The surface a binder covers on this target, a TIGR02594 family protein, has two characters. One part is a run of helix and loop near the start of the chain, mixing greasy side chains with arginine and histidine. The other is a set of strands that offers both hydrophobic side chains and exposed backbone. The binder is a small helical protein of 66 residues.

Target sequence: MQTRSLYRQPSNLFTRHSEQHEGATVRYSWMDIANNERGVKEVVGNTHNPRIIAYHATTTLKATTDEVPWCSSFLNWVMKEAKYPLTRSAAAVSWATYGQPCELQLGCIVVFRRRGGNHVGLCVGFTPTHIMVLGGNQANEVNVRPYPRADFIGARLPKPLKSADQQILNTRLGN
Starting binder sequence: MTEEEKQDIIALIFPVFRSVMNPAGEEKYKKLKGLSDEETALKLMEEMRKNGFSDIYDSFKKMLEQ

Predicted starting complex, target first:
């Protein structure tokens, strides 16, 4: 009771938005790893981007071309670099049972149903109608794209979380 | 689109910006105080475009122009 601040005042976009997305200034450790891959893209022709092949190497399929769907491979690579458990599956749907379930939040793993399969990436923002996703194999590239909330099927975090990442989750849960 | 839908899109731009932009640039976001929400959103979109996020810029532009 006494720890609550005064009545909320109308605020600018920056202040109001920060209140809607508490903890947005502190990111899970895998987020910077994933962000550093932005712009990695398939190459045209018979050569293949060795970075995408490296993503594939984290899965049991071990695909050798960058035209094989790689959203799950990318996320496996990110989790490997962040030193978290992998699914080791090239299938995006493998992430639907990964780690622990969570409420939709910045930096969580988000899985979608799509025509012809599934998609997976990392949540970087959302509204009631859309989720903005940092992911691989989005227009053949690591980038940020919107997906309809209607296609969303699950949100996940790694388990167990390392100390620093657990503190972020605890703050978001009010612990 | 409704005003509520427009405001939801505007509100989305900030967490996307903070999620993808260099953390050292956060003080630049704070300097946008004193603008309307729409004016602030347009500046954040342009900054993302300048930093190689044309796909994000185009997505928001399309959403806001509906």

On the target, the helical part includes Leu13, Phe14, Arg16 and His17, and the strands include Val124 to Thr127, Met132 and the stretch from Asn143 to Pro146. The binder's first helix does most of the work: Leu12 and Val16 rest on the strands, while Ser19 hydrogen-bonds to the backbone of the target's Val124. All structures and outcomes here are computed, not measured, and any of the predicted effects on binding may be mistaken. Each trial alters the incumbent, the best design so far.

## Trial 1: V16I

Would V16I help or hurt the predicted interaction with the target? Val16 sits in the binder's first helix, against the target's Val124 and Met132. The replacement keeps the side chain greasy and makes it slightly larger.

Hurt: predicted binding is worse, and the starting design remains the incumbent. The model no longer places the binder with confidence, so the new contacts cannot be read. Perhaps the site has little room for extra bulk.

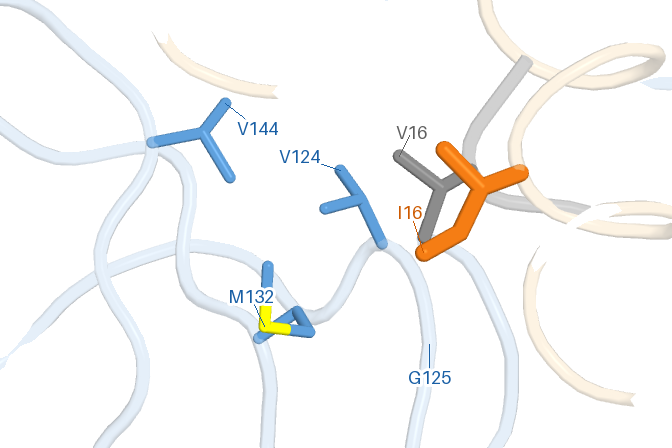
V16I in close-up, with the old side chain gray, the new one orange, and the target's Val124, Gly125, Met132 and Val144 blue. Throughout, dashed lines are the polar contacts of just the one model drawn; the description keeps to bonds found in a majority of the models.

## Trial 2: D37T

Up, down or flat: where does predicted binding go after D37T? Asp37, in the third helix, touches the target's Leu13 and forms a salt bridge with its Arg16. Threonine carries no charge.

Up, by a large predicted margin, and the D37T design becomes the incumbent. Thr37 itself makes no steady contact with the target. Instead the whole pose shifts: the binder's Asp55 now pairs with the target's Arg38, Ser59 hydrogen-bonds to the backbone of Val144, and Met63 reaches His130. Contacts from Pro15, Tyr29 and Lys30 are lost. The gain may come from the new pose, but the contacts do not show why this replacement brings it about.

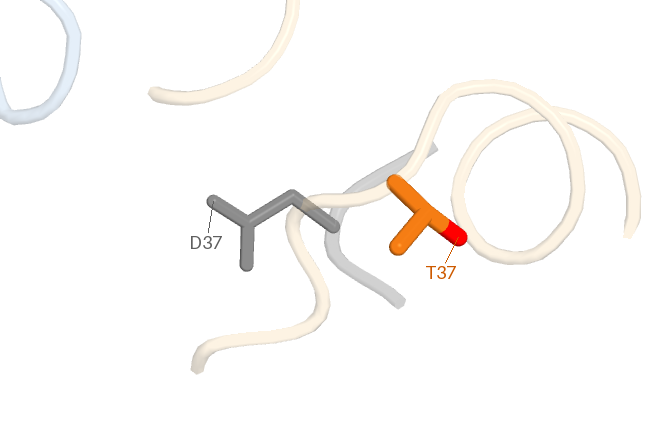
D37T in close-up, with the old binder laid onto the new pose and no target residue near enough to be drawn.

## Trial 3: I9N

I was wondering whether you might tell me if I9N is predicted to make this a weaker binder of the target. Ile9, in the first helix, only grazes the target's Thr127. The replacement swaps a greasy side chain for a polar one.

Yes, a much weaker binder by prediction, so the incumbent stays. No trustworthy placement emerges for Asn9. So slight a contact does not account for so large a loss; Ile9 may matter more inside the binder, where a polar side chain would be unwelcome.

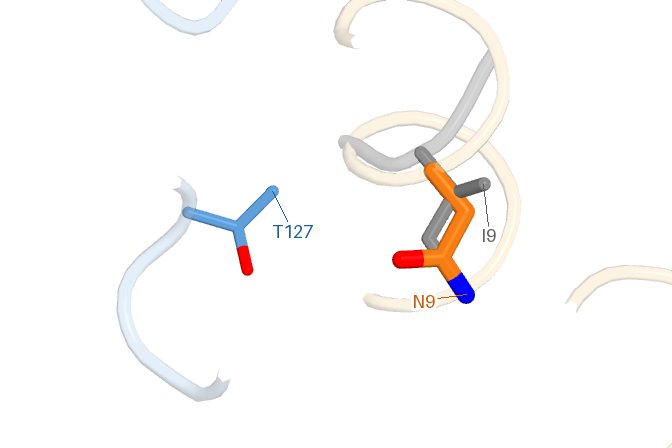
I9N in close-up, with the variant laid onto the earlier design's pose and the target's Thr127 drawn.

## Trial 4: D8E, F60L, Q66R

Characterise the predicted effect of D8E, F60L and Q66R together on binding to the target. Asp8 rests on the target's Thr127, Phe60 in the last helix covers Met132, and Gln66 at the chain's end brushes His130.

Unfavourable: predicted binding suffers, and the incumbent is kept. Glu8 moves to the target's Pro128, Leu60 still covers Met132, and Arg66 finds no steady partner. In a shifted pose, Pro15 gains Leu106, but Val16 loses Val124 and Met63 loses Met132. Those two lost greasy contacts may explain the drop, though no single replacement can be blamed.

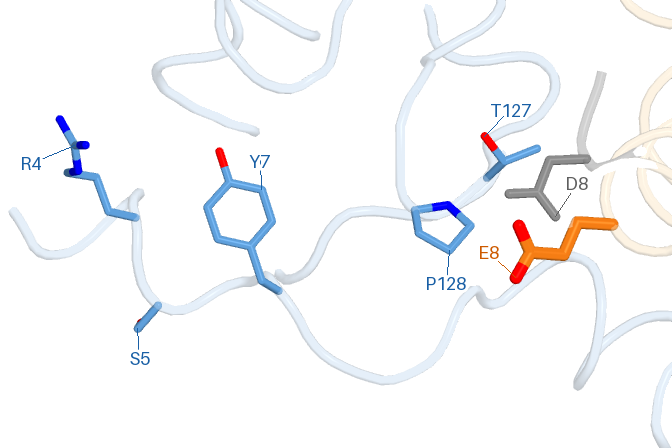
D8E in close-up, with the target's Arg4, Ser5, Tyr7, Thr127 and Pro128 drawn.

## Trial 5: M63A

Would M63A help or hurt the predicted interaction? In the incumbent, Met63 of the last helix lies against the target's His130, Met132 and Pro146. Alanine keeps only a stub of that side chain.

Hurt, and badly, according to the prediction; the incumbent stands. The binder's placement becomes uncertain. The likely reason is size: alanine is too short to cover the surface that methionine did.

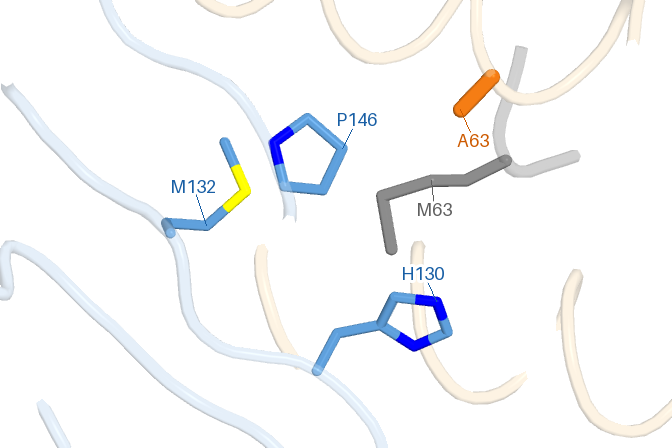
M63A in close-up, with the target's His130, Met132 and Pro146 drawn.

## Trial 6: V16G

Up, down or flat: what is predicted after V16G? Val16 again touches the target's Val124 and Met132, and glycine removes the side chain altogether.

Down, by a large predicted margin, so nothing is carried forward. No reliable pose is found. Glycine probably fails because it has no side chain to offer the two greasy target residues. With V16I also predicted to be worse, valine looks well sized here.

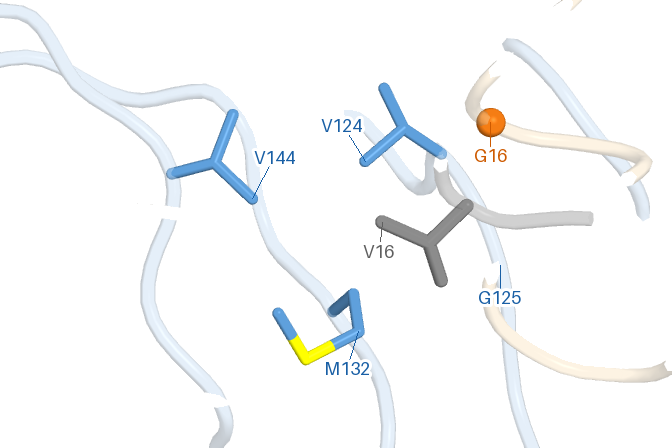
V16G in close-up, with the target's Val124, Gly125, Met132 and Val144 drawn.

## Trial 7: V16L, R18W, F53I

I was wondering whether you might tell me if V16L, R18W and F53I together are predicted to weaken this binder. Val16 has the contacts just described, Arg18 hydrogen-bonds through its own backbone to the target's Arg27, and Phe53, in a loop, lies on the target's Arg38.

Yes, a far weaker binder by prediction, and the incumbent survives. None of the three new side chains is placed with confidence. One possible reason is the loss of the aromatic ring over Arg38, but the three replacements cannot be separated.

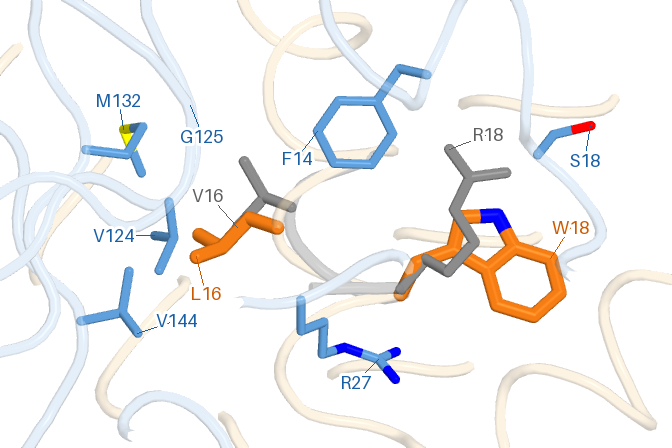
V16L and R18W in close-up, with the variant laid onto the earlier design's pose and target residues including Phe14, Arg27, Val124 and Met132 drawn.

## Trial 8: K33R, G52A, D55Y

Characterise the predicted effect of K33R, G52A and D55Y on binding. Lys33 just reaches the target's Ser18. Gly52 hydrogen-bonds through its backbone to Arg38. Asp55 forms a salt bridge with Arg38, touches Asn143 and hydrogen-bonds to the backbone of Val144.

Strongly unfavourable, the model predicts, and the incumbent is unchanged. The pose cannot be trusted. Tyrosine lacks the negative charge that aspartate sets against Arg38, which may be the main cost, but this trial alone cannot show it.

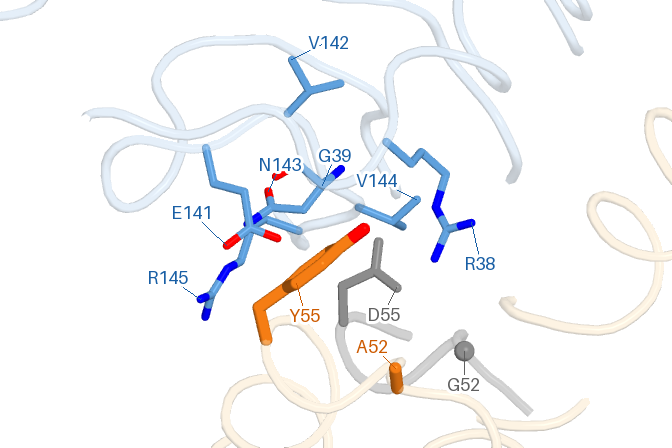
G52A and D55Y in close-up, with the variant laid onto the earlier design's pose and target residues including Arg38, Asn143, Val144 and Arg145 drawn.

## Trial 9: D55A

Would D55A, on its own, help or hurt the predicted interaction? The same Asp55 contacts are at stake: Arg38, Asn143 and the backbone of Val144.

Hurt, again by a wide predicted margin; the incumbent remains. The model is unsure where the binder sits. Here the position is isolated, and the simplest inference is that losing the acid's charge and hydrogen bonding is costly.

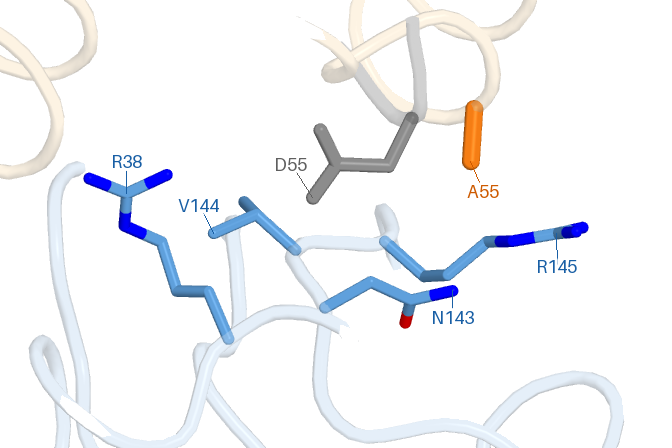
D55A in close-up, with the target's Arg38, Asn143, Val144 and Arg145 drawn.

## Trial 10: D8P, R18Q, M63F

Up, down or flat: what is predicted for D8P, R18Q and M63F combined? Asp8 touches the target's Thr127, Arg18 offers its backbone hydrogen bond to Arg27, and Met63 covers His130, Met132 and Pro146.

Down, and far down, by prediction, so the incumbent holds. No dependable contacts can be read for any of the three. Proline fits poorly within most helices, which may contribute, but the blame cannot be divided.

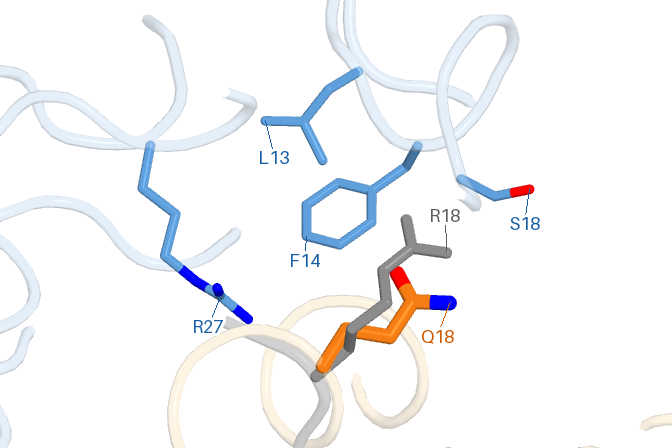
R18Q in close-up, with the variant laid onto the earlier design's pose and the target's Leu13, Phe14, Ser18 and Arg27 drawn.

## Trial 11: P15Q

I was wondering whether you might tell me if P15Q is predicted to make this a weaker binder. Pro15, in the first helix, has no steady contact with the target in the incumbent.

Not weaker; far stronger, by prediction, and P15Q is carried forward. Gln15 lies against the target's Leu106 and Gly125, and its side chain hydrogen-bonds to the backbone of Phe126. The pose shifts as well: Val16 and the target's Val124 now hydrogen-bond backbone to backbone, and Val20 reaches Val124, while Asp55, Ser59 and Phe60 each lose a contact. Glutamine probably helps because its side chain can hydrogen-bond and proline's cannot.

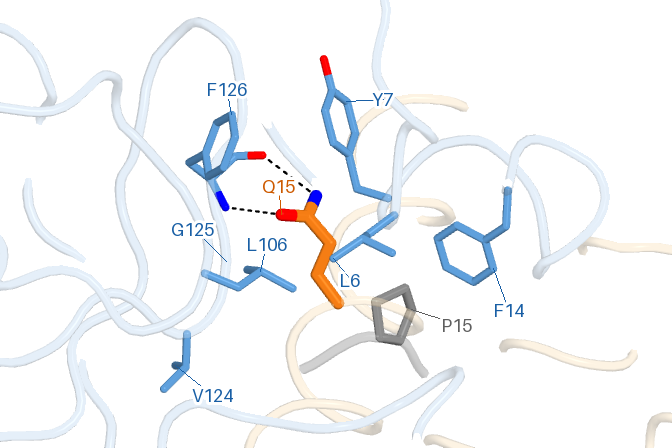
P15Q in close-up, with target residues including Phe14, Leu106, Val124, Gly125 and Phe126 drawn.

## Trial 12: S59I

Characterise the predicted effect of S59I on binding. Ser59, in the last helix, now has no steady contact with the target.

Favourable: predicted binding improves, and S59I joins the incumbent. In a shifted pose, Ile59 rests on the target's Pro146. A larger, greasy side chain plausibly suits that proline better than a small polar one.

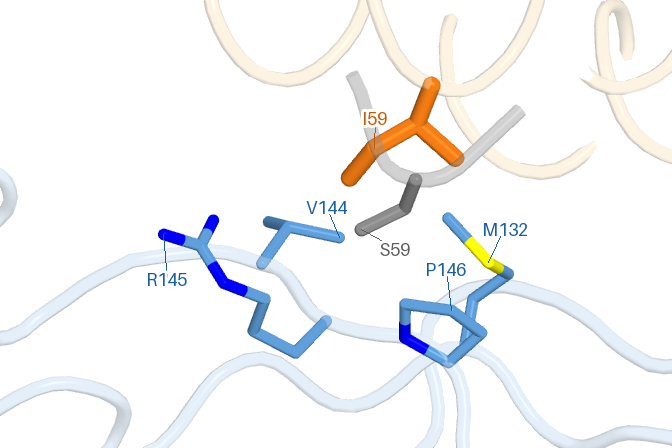
S59I in close-up, with the target's Met132, Val144, Arg145 and Pro146 drawn.

## Trial 13: T37D

Would T37D help or hurt the predicted interaction? It restores the aspartate of the starting design. Thr37 touches nothing steadily in the incumbent.

Neither, really: predicted binding is about the same, and the incumbent keeps its threonine. Asp37 rests on the target's Pro10 and does not recover its salt bridge with Arg16. An acid gains little from a proline, which may be why nothing changes.

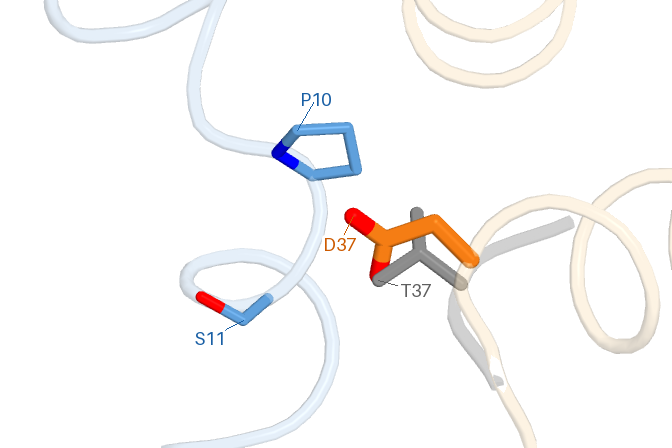
T37D in close-up, with the old binder laid onto the new pose and the target's Pro10 and Ser11 drawn.

## Trial 14: V20A

Up, down or flat: where does predicted binding go after V20A? Val20, near the end of the first helix, lies against the target's Asn35 and Val124.

Down, the model predicts, and the incumbent is retained. The pose shifts, and Ala20 only skims Arg27, Asn35 and Arg38. The smaller side chain probably covers too little, with Val124 no longer touched.

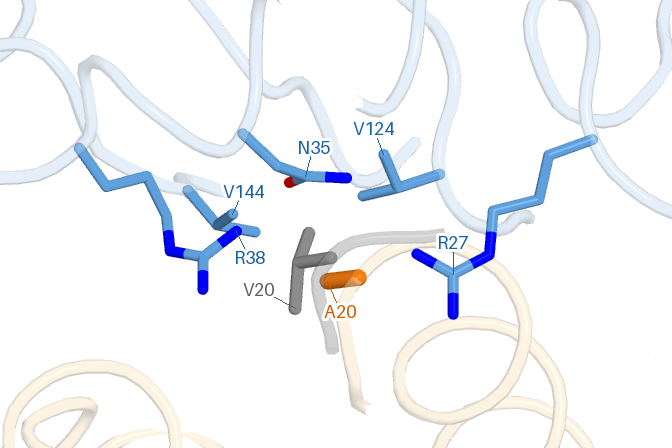
V20A in close-up, with the target's Arg27, Asn35, Arg38, Val124 and Val144 drawn.

## Trial 15: G25A, T37D, F53Y

I was wondering whether you might tell me if G25A, T37D and F53Y together are predicted to weaken the binder. Gly25, in the second helix, and Thr37 make no steady contact, while Phe53 lies on the target's Arg38.

Not weaker; stronger, by prediction, and all three are carried forward. Ala25 still touches nothing, and Tyr53 stays on Arg38. Asp37 now forms a salt bridge with Arg16, touches Leu13 and hydrogen-bonds to its backbone. The pose shifts too, and the binder's Phe14 and Phe17 gain contacts around the target's Leu13 and Phe14, though Val20 loses Asn35. The opposite charges of Asp37 and Arg16 may help, but T37D alone was neutral, so the credit stays shared.

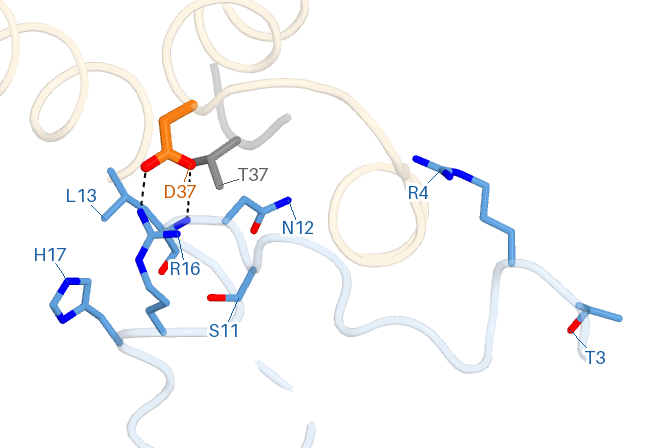
T37D in close-up, with target residues including Asn12, Leu13, Arg16 and His17 drawn.

The last incumbent is the best design overall, predicted to bind far better than the start. It carries P15Q, G25A, F53Y and S59I, and has Asp37 as the starting design did.

Final binder sequence: MTEEEKQDIIALIFQVFRSVMNPAAEEKYKKLKGLSDEETALKLMEEMRKNGYSDIYDIFKKMLEQ

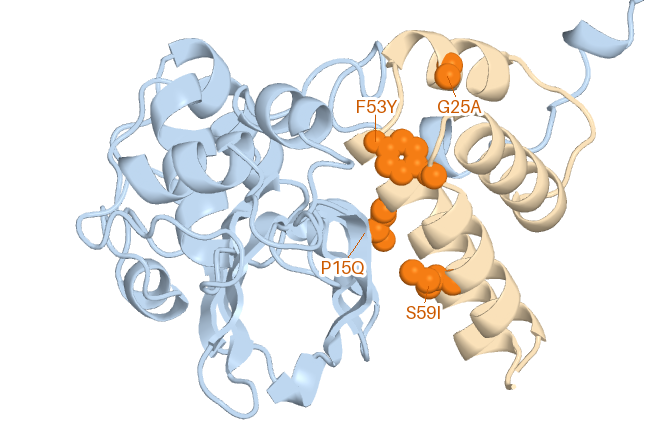
The whole final complex, with the target pale blue, the binder pale orange, and the side chains that differ from the start shown as orange spheres.

## What this target wants from a binder

The predictions favor a first helix that carries most of the interface. Position 16 wants valine: glycine and isoleucine each fare worse alone, and leucine fails in company. Position 20 also favors valine over alanine, to cover the target's Val124. Position 15 wants a side chain that can hydrogen-bond to the strand backbone, as glutamine does and proline cannot.

In the last helix, position 55 favors an acid near the target's arginines; it pairs with Arg38 in the earlier pose and Arg145 in the final one. Position 59 favors a greasy side chain over serine, although its contact with Pro146 is not among the steady ones in the final pose. Methionine at 63 is predicted to matter in an earlier pose, but is not a steady contact in the last. An aromatic at 53 keeps company with Arg38, yet it was never tested alone.

Position 37 depends on the pose: aspartate can pair with Arg16, but threonine is predicted to be far better in one setting and equal in another. What to avoid, on these predictions, is trimming Val16 or Val20, removing the acid at 55, or placing a polar residue at 9, even though Ile9 hardly meets the target.